The target is L-2,4-diaminobutyric acid acetyltransferase from Nocardia farcinica.

Target sequence: MSLQTLSTPTAEPVEEPRPVEAPWQVSDRIGTALLRAPQLGDAAEIWRIAKDSRVLDTNSSYAYLLWCRDFPGTTVVAEVDGRAVGFVIGYLRPESPDTVFVWQVAVSPTERGRGTGTALIQKLLDRVAPHGVTALETTISPDNPASIAMFAAVARRRGAQLTKQPLFDAGVFPDEHAPEDLYRIAPIAQEIR

Starting minibinder sequence: DEYEITGRFLYNSEGADPDDEENVQVMTFKKDLYTPEELKKLESLVKQYDALDDKSSKAAEDLFEQIADVVN

Predicted starting complex, target first:
Amino acid sequence: MSLQTLSTPTAEPVEEPRPVEAPWQVSDRIGTALLRAPQLGDAAEIWRIAKDSRVLDTNSSYAYLLWCRDFPGTTVVAEVDGRAVGFVIGYLRPESPDTVFVWQVAVSPTERGRGTGTALIQKLLDRVAPHGVTALETTISPDNPASIAMFAAVARRRGAQLTKQPLFDAGVFPDEHAPEDLYRIAPIAQEIR
Amino acid sequence: DEYEITGRFLYNSEGADPDDEENVQVMTFKKDLYTPEELKKLESLVKQYDALDDKSSKAAEDLFEQIADVVN
């Protein structure tokens, strides 16, 4: 163990070099929320946001731990004052890796109305664009018009087409579950970096 | 109505034909999911959207984004 007692003298102010602004710092905020990569400690708060949504399936907390660890490239967290207030989790489809699939997106009710949900999806799309992603897919129940509106707003902002088709009818679920329709946003323009 | 707020939206991609029903969705929001303040804002925005003559306009797009924000 090394003990270092440092007397910090009162120094004259030194002109600090201006930090170089990175593009991600400018695009990483919406209002007071920071949009960032996940940390393992986010999983518990993400699980709670999903549980408290009353419209999303709540996965086991283990699933959110796996996403924070193993899918950081397709997971975005919205943070206010050091706490997660929103998230998006997804993956690149193994059979069609030009397509990102959004599993869940949710925003805490206390953060609602600030554009955080659409910003999470837009940030995800920006993060996956260098990997050749040109389409987004997600499933949405007809019982969830808020989610439909969110993805439709994303598609309109991107100038992309939103399409819908049946995917999982209620009868394929072993429990009582609404059908899940496939929504696809494409083509998503590639940004040259 | 006392339990739901319903709107008819042109929500597909830029340049979408409003006469093509593929580009139009009726969305019904359940009031019990939202606070009174959110419901007041949502009702106002839906009314403003419905009043627009041109649903493909920038004004309509901006209203739809605000609706999407309020409910999310």

All structures and changes in binding are computed predictions, not laboratory measurements.

If the binder acquires E4K, the complex is predicted to be less stable, and the starting design remains the incumbent. Neither Glu4 nor Lys4, in the first strand, makes a lasting contact with the target. Contacts shift elsewhere, notably around target Arg156, but do not clearly explain the cost of reversing this charge.

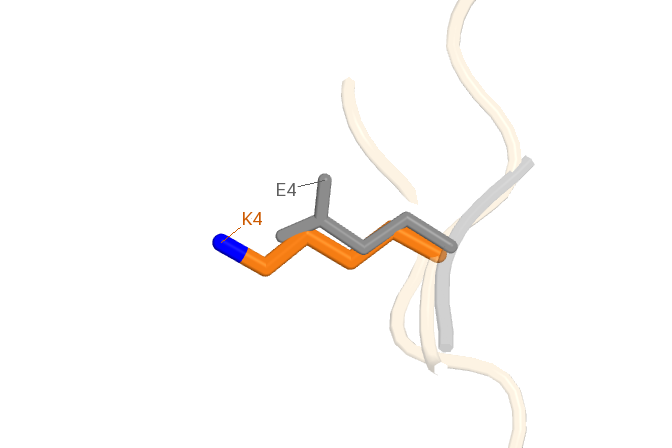
E4K, with no target residue near enough to draw; close-ups show old side chains in gray, new ones in orange and target residues in blue. The close-ups each come from a single predicted structure, whose polar contacts are dashed; some don't hold up in repeat predictions, and the text doesn't count them.

From what the model says, combining T35Y, E61S and F64D likely diminishes binding. In the binder's second helix, Phe64 covers target Ala149, Ala152, Ala153 and Arg156. Asp64 forms a salt bridge with the arginine but leaves the alanines, plausibly a poor trade on a nonpolar patch. Binder Ser61 also rests against that arginine and Tyr35 only grazes the target, so either may contribute.

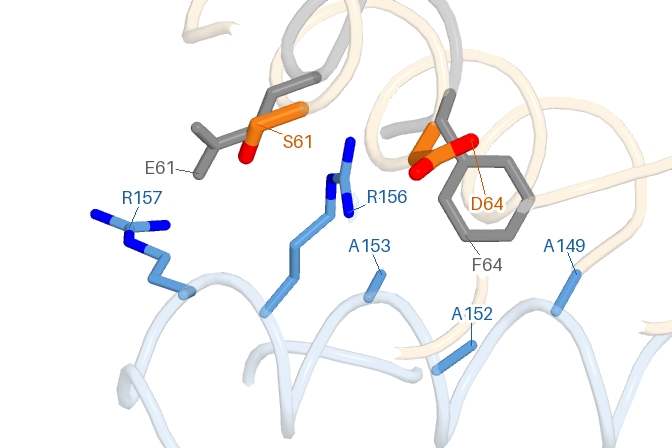
F64D and E61S beside target Ala149, Ala152, Ala153 and Arg156.

Predicted binding strength for the S13G variant is higher than for the incumbent, which it replaces. Binder loop residue Ser13 gives up a hydrogen bond to target Gln161, and Gly13 only brushes target Arg156 and Ala160. Elsewhere, binder Gln25 gains a hydrogen bond to target Tyr183. Glycine's backbone freedom may let the surrounding chain settle more comfortably.

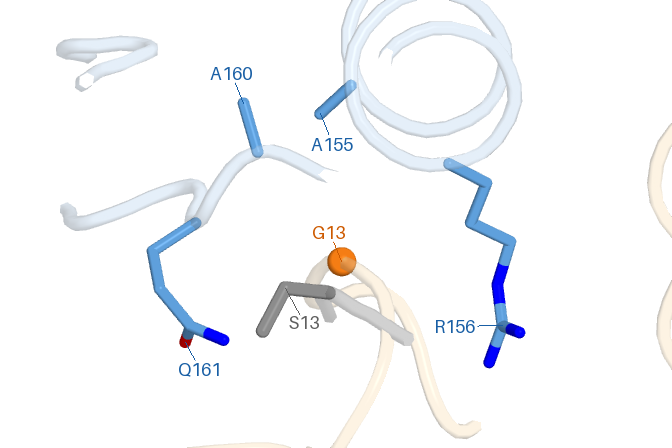
S13G near target Arg156, Ala160 and Gln161.

For this binder, Y11F with E14S and E61F is expected to hinder binding slightly, and the incumbent stands. Without the hydroxyl, binder Phe11 keeps target Leu162 but exchanges Ala152 for Lys164 and Tyr183. Binder Phe61 lies against target Arg156 and Arg157, losing Glu61's salt bridge to the former, while position 14 stays peripheral. The new packing may not quite repay the lost charge pair.

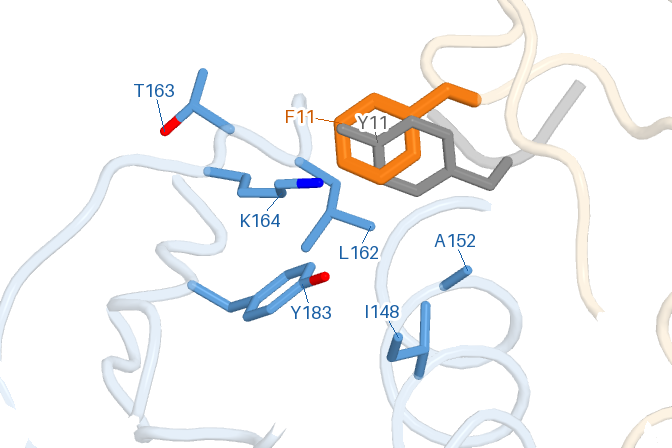
Y11F among target Ala152, Leu162, Lys164 and Tyr183.

According to the prediction, K55S, E65D and N72E make the binder far worse at holding the target. The binder's terminal Asn72 hydrogen-bonds to the backbone of target Ala146 and sits against Met150. Glu72 moves to target Val107, Arg112, Thr116 and Gly117, perhaps because a charge suits the original site poorly. Binder Asp65 pairs with target Arg156 as well as Arg157, and position 55 stays off the interface, making N72E the likeliest, though unproven, cause.

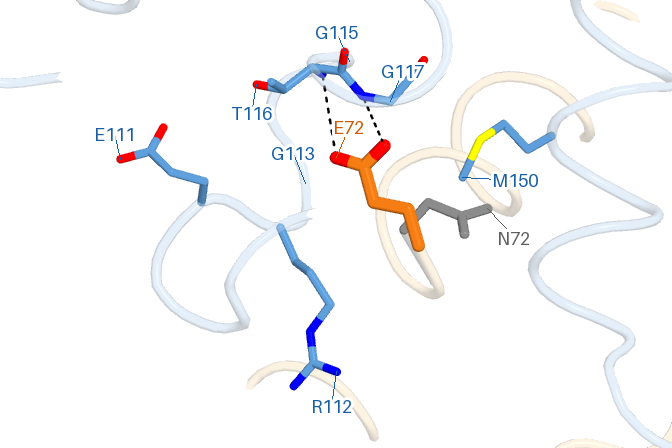
N72E with target Arg112, Thr116, Gly117 and Met150.

Should the binder acquire L10Y, D32W and E61W, the modelled complex becomes less stable. Target Arg156 loses both a hydrogen bond from the backbone of binder Leu10 and a salt bridge from Glu61, for which packing by Trp61 seems a poor substitute. Binder Trp32 preserves the backbone hydrogen bond to target Arg54.

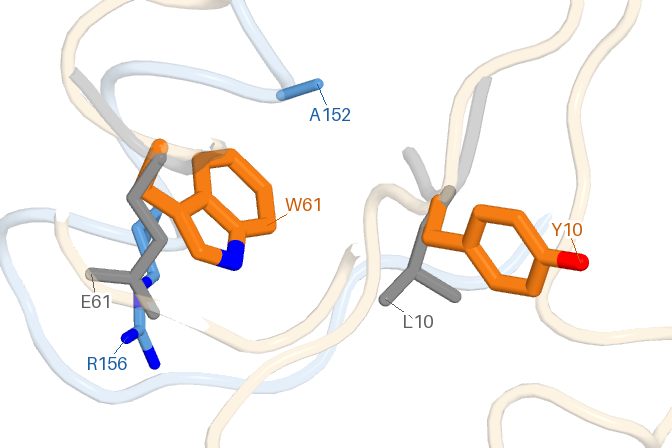
E61W and L10Y beside target Ala152 and Arg156.

The model suggests that D32Q likely has no effect on binding, and the swap is not kept. In a binder loop, Gln32 loses the backbone hydrogen bond that Asp32 makes to target Arg54, which suggests that this bond contributes little.

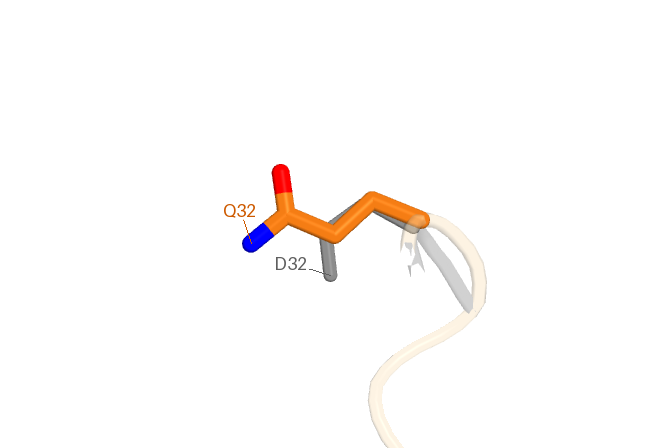
D32Q, with no target residue close enough to be shown.

Computed binding strength for the variant with L10E, A68F and N72Q is far lower than for the incumbent. The binder cannot be placed reliably, so no new contacts explain the result. Its small Ala68 normally meets target Ala149, where a phenyl ring might not fit, but the other swaps also alter hydrogen-bonding residues.

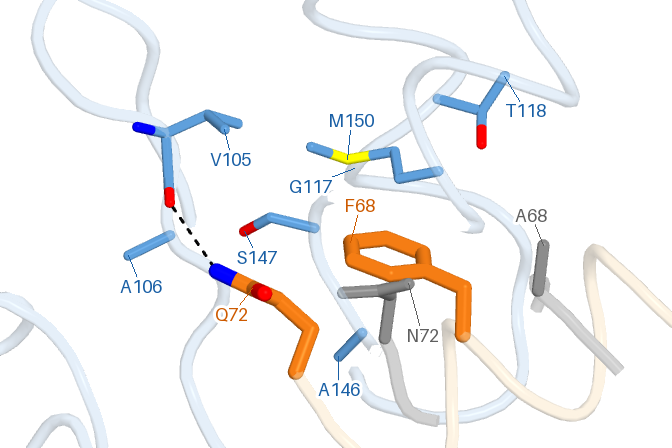
N72Q and A68F with target Val105, Ala146, Ser147 and Met150.

In this binder, T35Q, F64W and N72K are predicted to hinder binding severely. Binder Trp64 retains Phe64's partners, and Gln35 loses only a glancing contact. Binder Lys72 stays against target Ala146 and Met150, but hydrogen-bonds to Val105 and Ser147 in place of Ala146. The binder's backbone bonds to target Arg54 and Arg112 also vanish, so the larger side chains may unseat it.

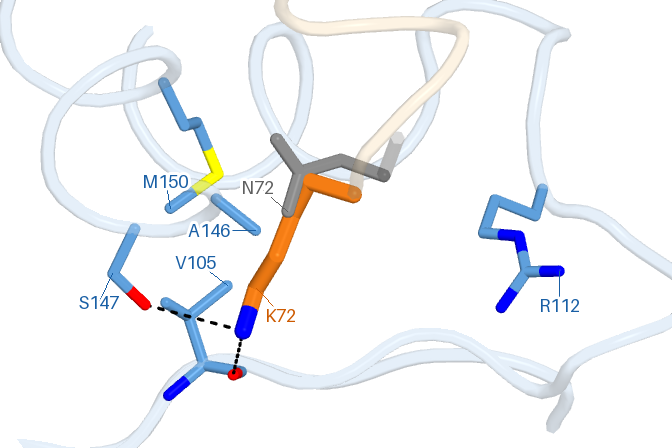
N72K among target Val105, Ala146, Ser147 and Met150.

By the prediction, D32Y, Y34W and V71Y leave the binder much worse at holding the target. Binder Tyr32 releases target Arg54, and binder Trp34 moves from target Arg112 to Pro145. Tyr71, ending the binder's second helix, reaches that arginine and adds hydrogen bonds. These apparently fail to offset a rearrangement that also parts binder Phe64 from target Ala149.

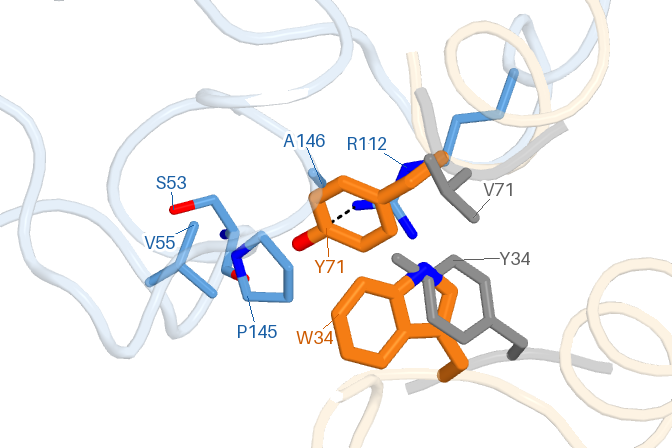
V71Y and Y34W with target Ser53, Arg112, Pro145 and Ala146.

Assuming the binder acquires Y11T, N12G and L39V, the complex is expected to be more stable, and this variant becomes the incumbent. Binder Thr11 keeps target Ala152 while releasing Leu162, which bonds backbone to backbone with binder Gly12. Binder Glu14 gains a similar bond with target Ala160 and packs against Gly159. Smaller loop residues may let the main chains approach, although Val39, away from the target in the binder's first helix, could also contribute.

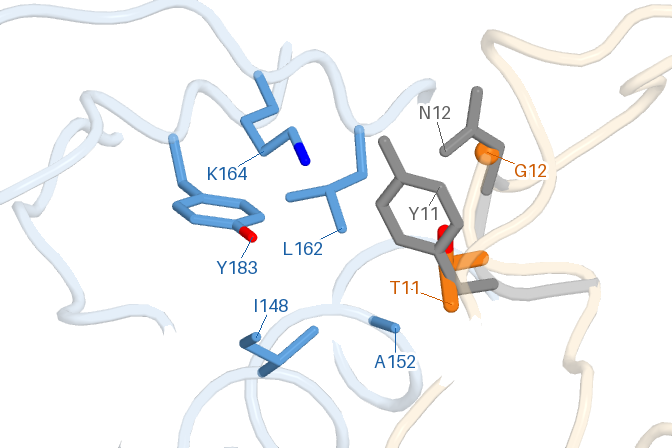
Y11T and N12G beside target Ile148, Ala152 and Leu162.

Going by the model, adding E14A, M27L and D32E likely enhances binding slightly, and all three are carried forward. Binder Ala14 retains the contacts with target Gly159 and Ala160, which evidently need no carboxylate. Leu27, in the binder's second strand, covers target Pro145 and Ile148 as methionine does. The longer binder Glu32 reaches a salt bridge with target Arg54, a plausible source of the gain that is not tested alone.

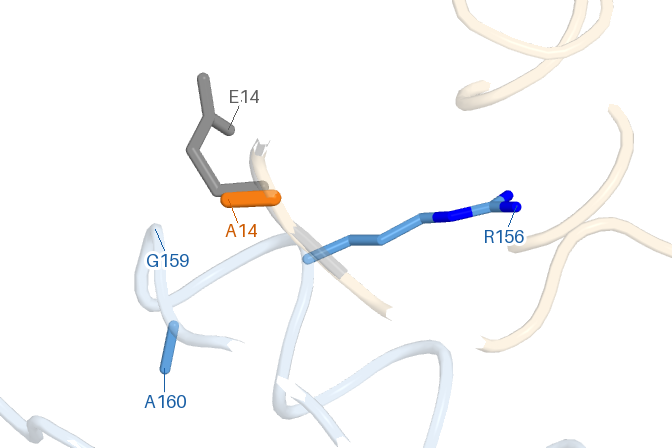
E14A near target Arg156, Gly159 and Ala160.

Modelled binding strength for the T11I variant seems level with the incumbent, so Thr11 stays. Isoleucine extends the packing from target Ala152 to Ile148 and Leu162, but more nonpolar contact here brings no evident benefit.

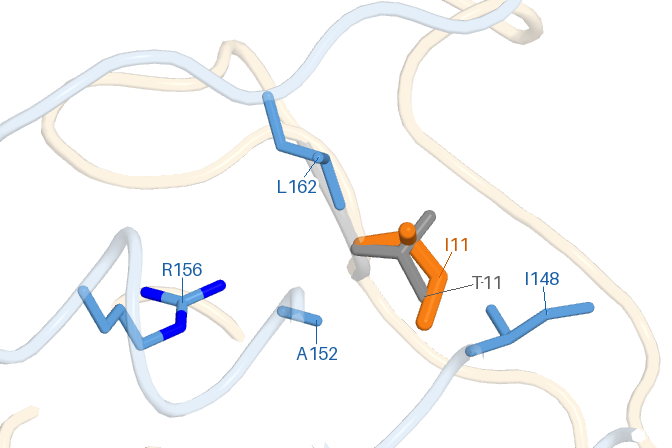
T11I among target Ile148, Ala152 and Leu162.

For this binder, E38Y is predicted to be binding-neutral and is not retained. Glu38, in the first helix, forms a salt bridge with target Arg112, whereas Tyr38 bonds to that residue's backbone and lies against target Gly113. Binder Leu33, Tyr34 and Asp69 lose contacts with the same target loop, so gains and losses may cancel.

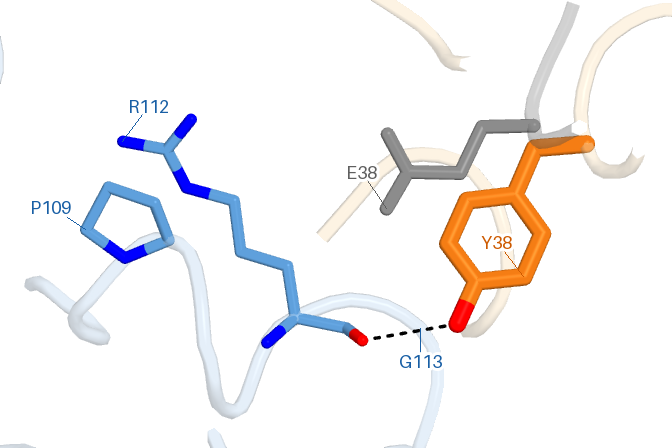
E38Y beside target Pro109, Arg112 and Gly113.

According to the prediction, L10Y alone makes the binder worse at holding the target. In the first strand, Tyr10 leans on target Arg156 but loses Leu10's backbone hydrogen bond to it, as in the earlier variant containing this swap. Binder Ala14 also loses packing with target Ala160, suggesting that the ring disturbs the adjoining loop.

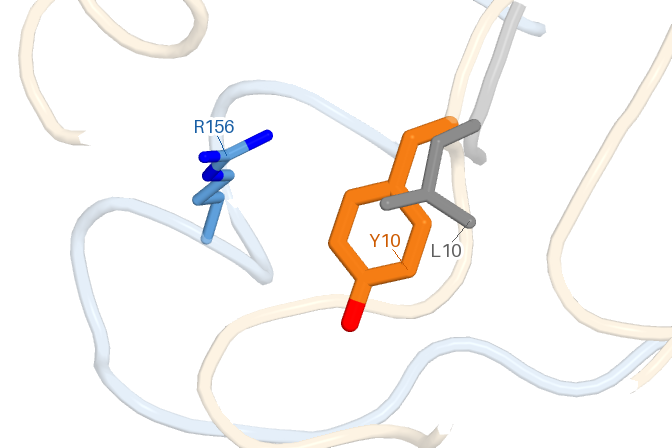
L10Y next to target Arg156.

If the binder takes on T35Q, F64W and N72Y, the complex is computed to be less stable. Binder Gln35 remains marginal, and Trp64 adds target Arg156 to its alanine contacts. Binder Tyr72 spreads over a wider surface, including target Val105, Val107 and Ser147, but gives up the hydrogen bond to Ala146. Binder Thr11 also leaves target Ala152, so the added bulk may compromise the overall fit.

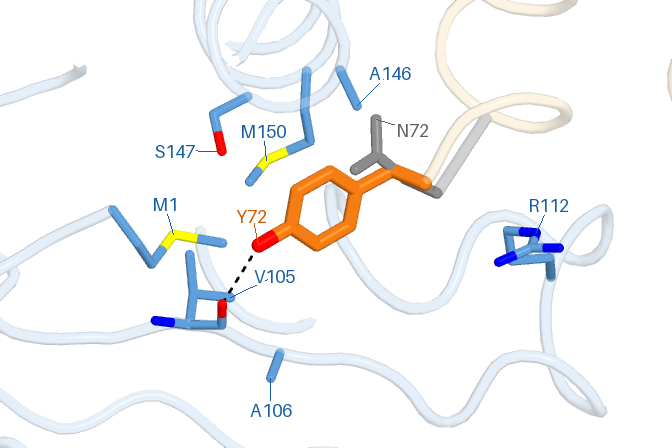
N72Y with target Val105, Ala146, Ser147 and Met150.

The best design overall carries Y11T, N12G, S13G, E14A, M27L, D32E and L39V. It is predicted to bind far better than the start, with a confidently modelled interface.

Final sequence: DEYEITGRFLTGGAGADPDDEENVQVLTFKKELYTPEEVKKLESLVKQYDALDDKSSKAAEDLFEQIADVVN

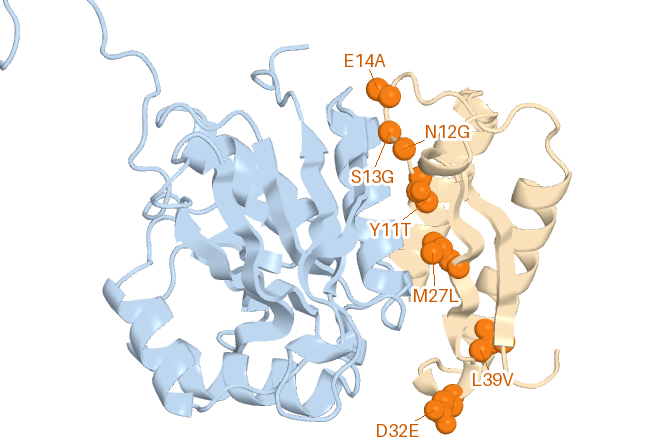
The final complex, with the target in pale blue, the binder in pale orange and side chains that differ from the start as orange spheres.

The predictions favor a binder that covers the target's nonpolar helical face without crowding it. Binder Leu27 and Phe29 meet the patch around target Pro145, while binder Phe64, Ala68 and Val71 cover the target's alanines. At binder positions 12 to 14, small residues appear to suit backbone pairing with target Ala160 and Leu162, and position 11 accepts threonine or isoleucine. Glutamates at binder positions 32, 38 and 65 pair with target Arg54, Arg112 and Arg157, respectively, although 32 and 38 tolerate some neutral replacements. Binder Gln25, Asn72 and the Leu10 backbone supply hydrogen bonds to target Tyr183, Ala146 and Arg156, in that order.

The predictions disfavor lysine at binder position 4 and tyrosine at 10. Every variant that replaces binder Glu61, Phe64 or Asn72, or puts an aromatic ring at 68 or 71, also ranks lower, although those swaps always come with others. Enlarging a side chain merely to touch more of this target brings no predicted gain in these variants.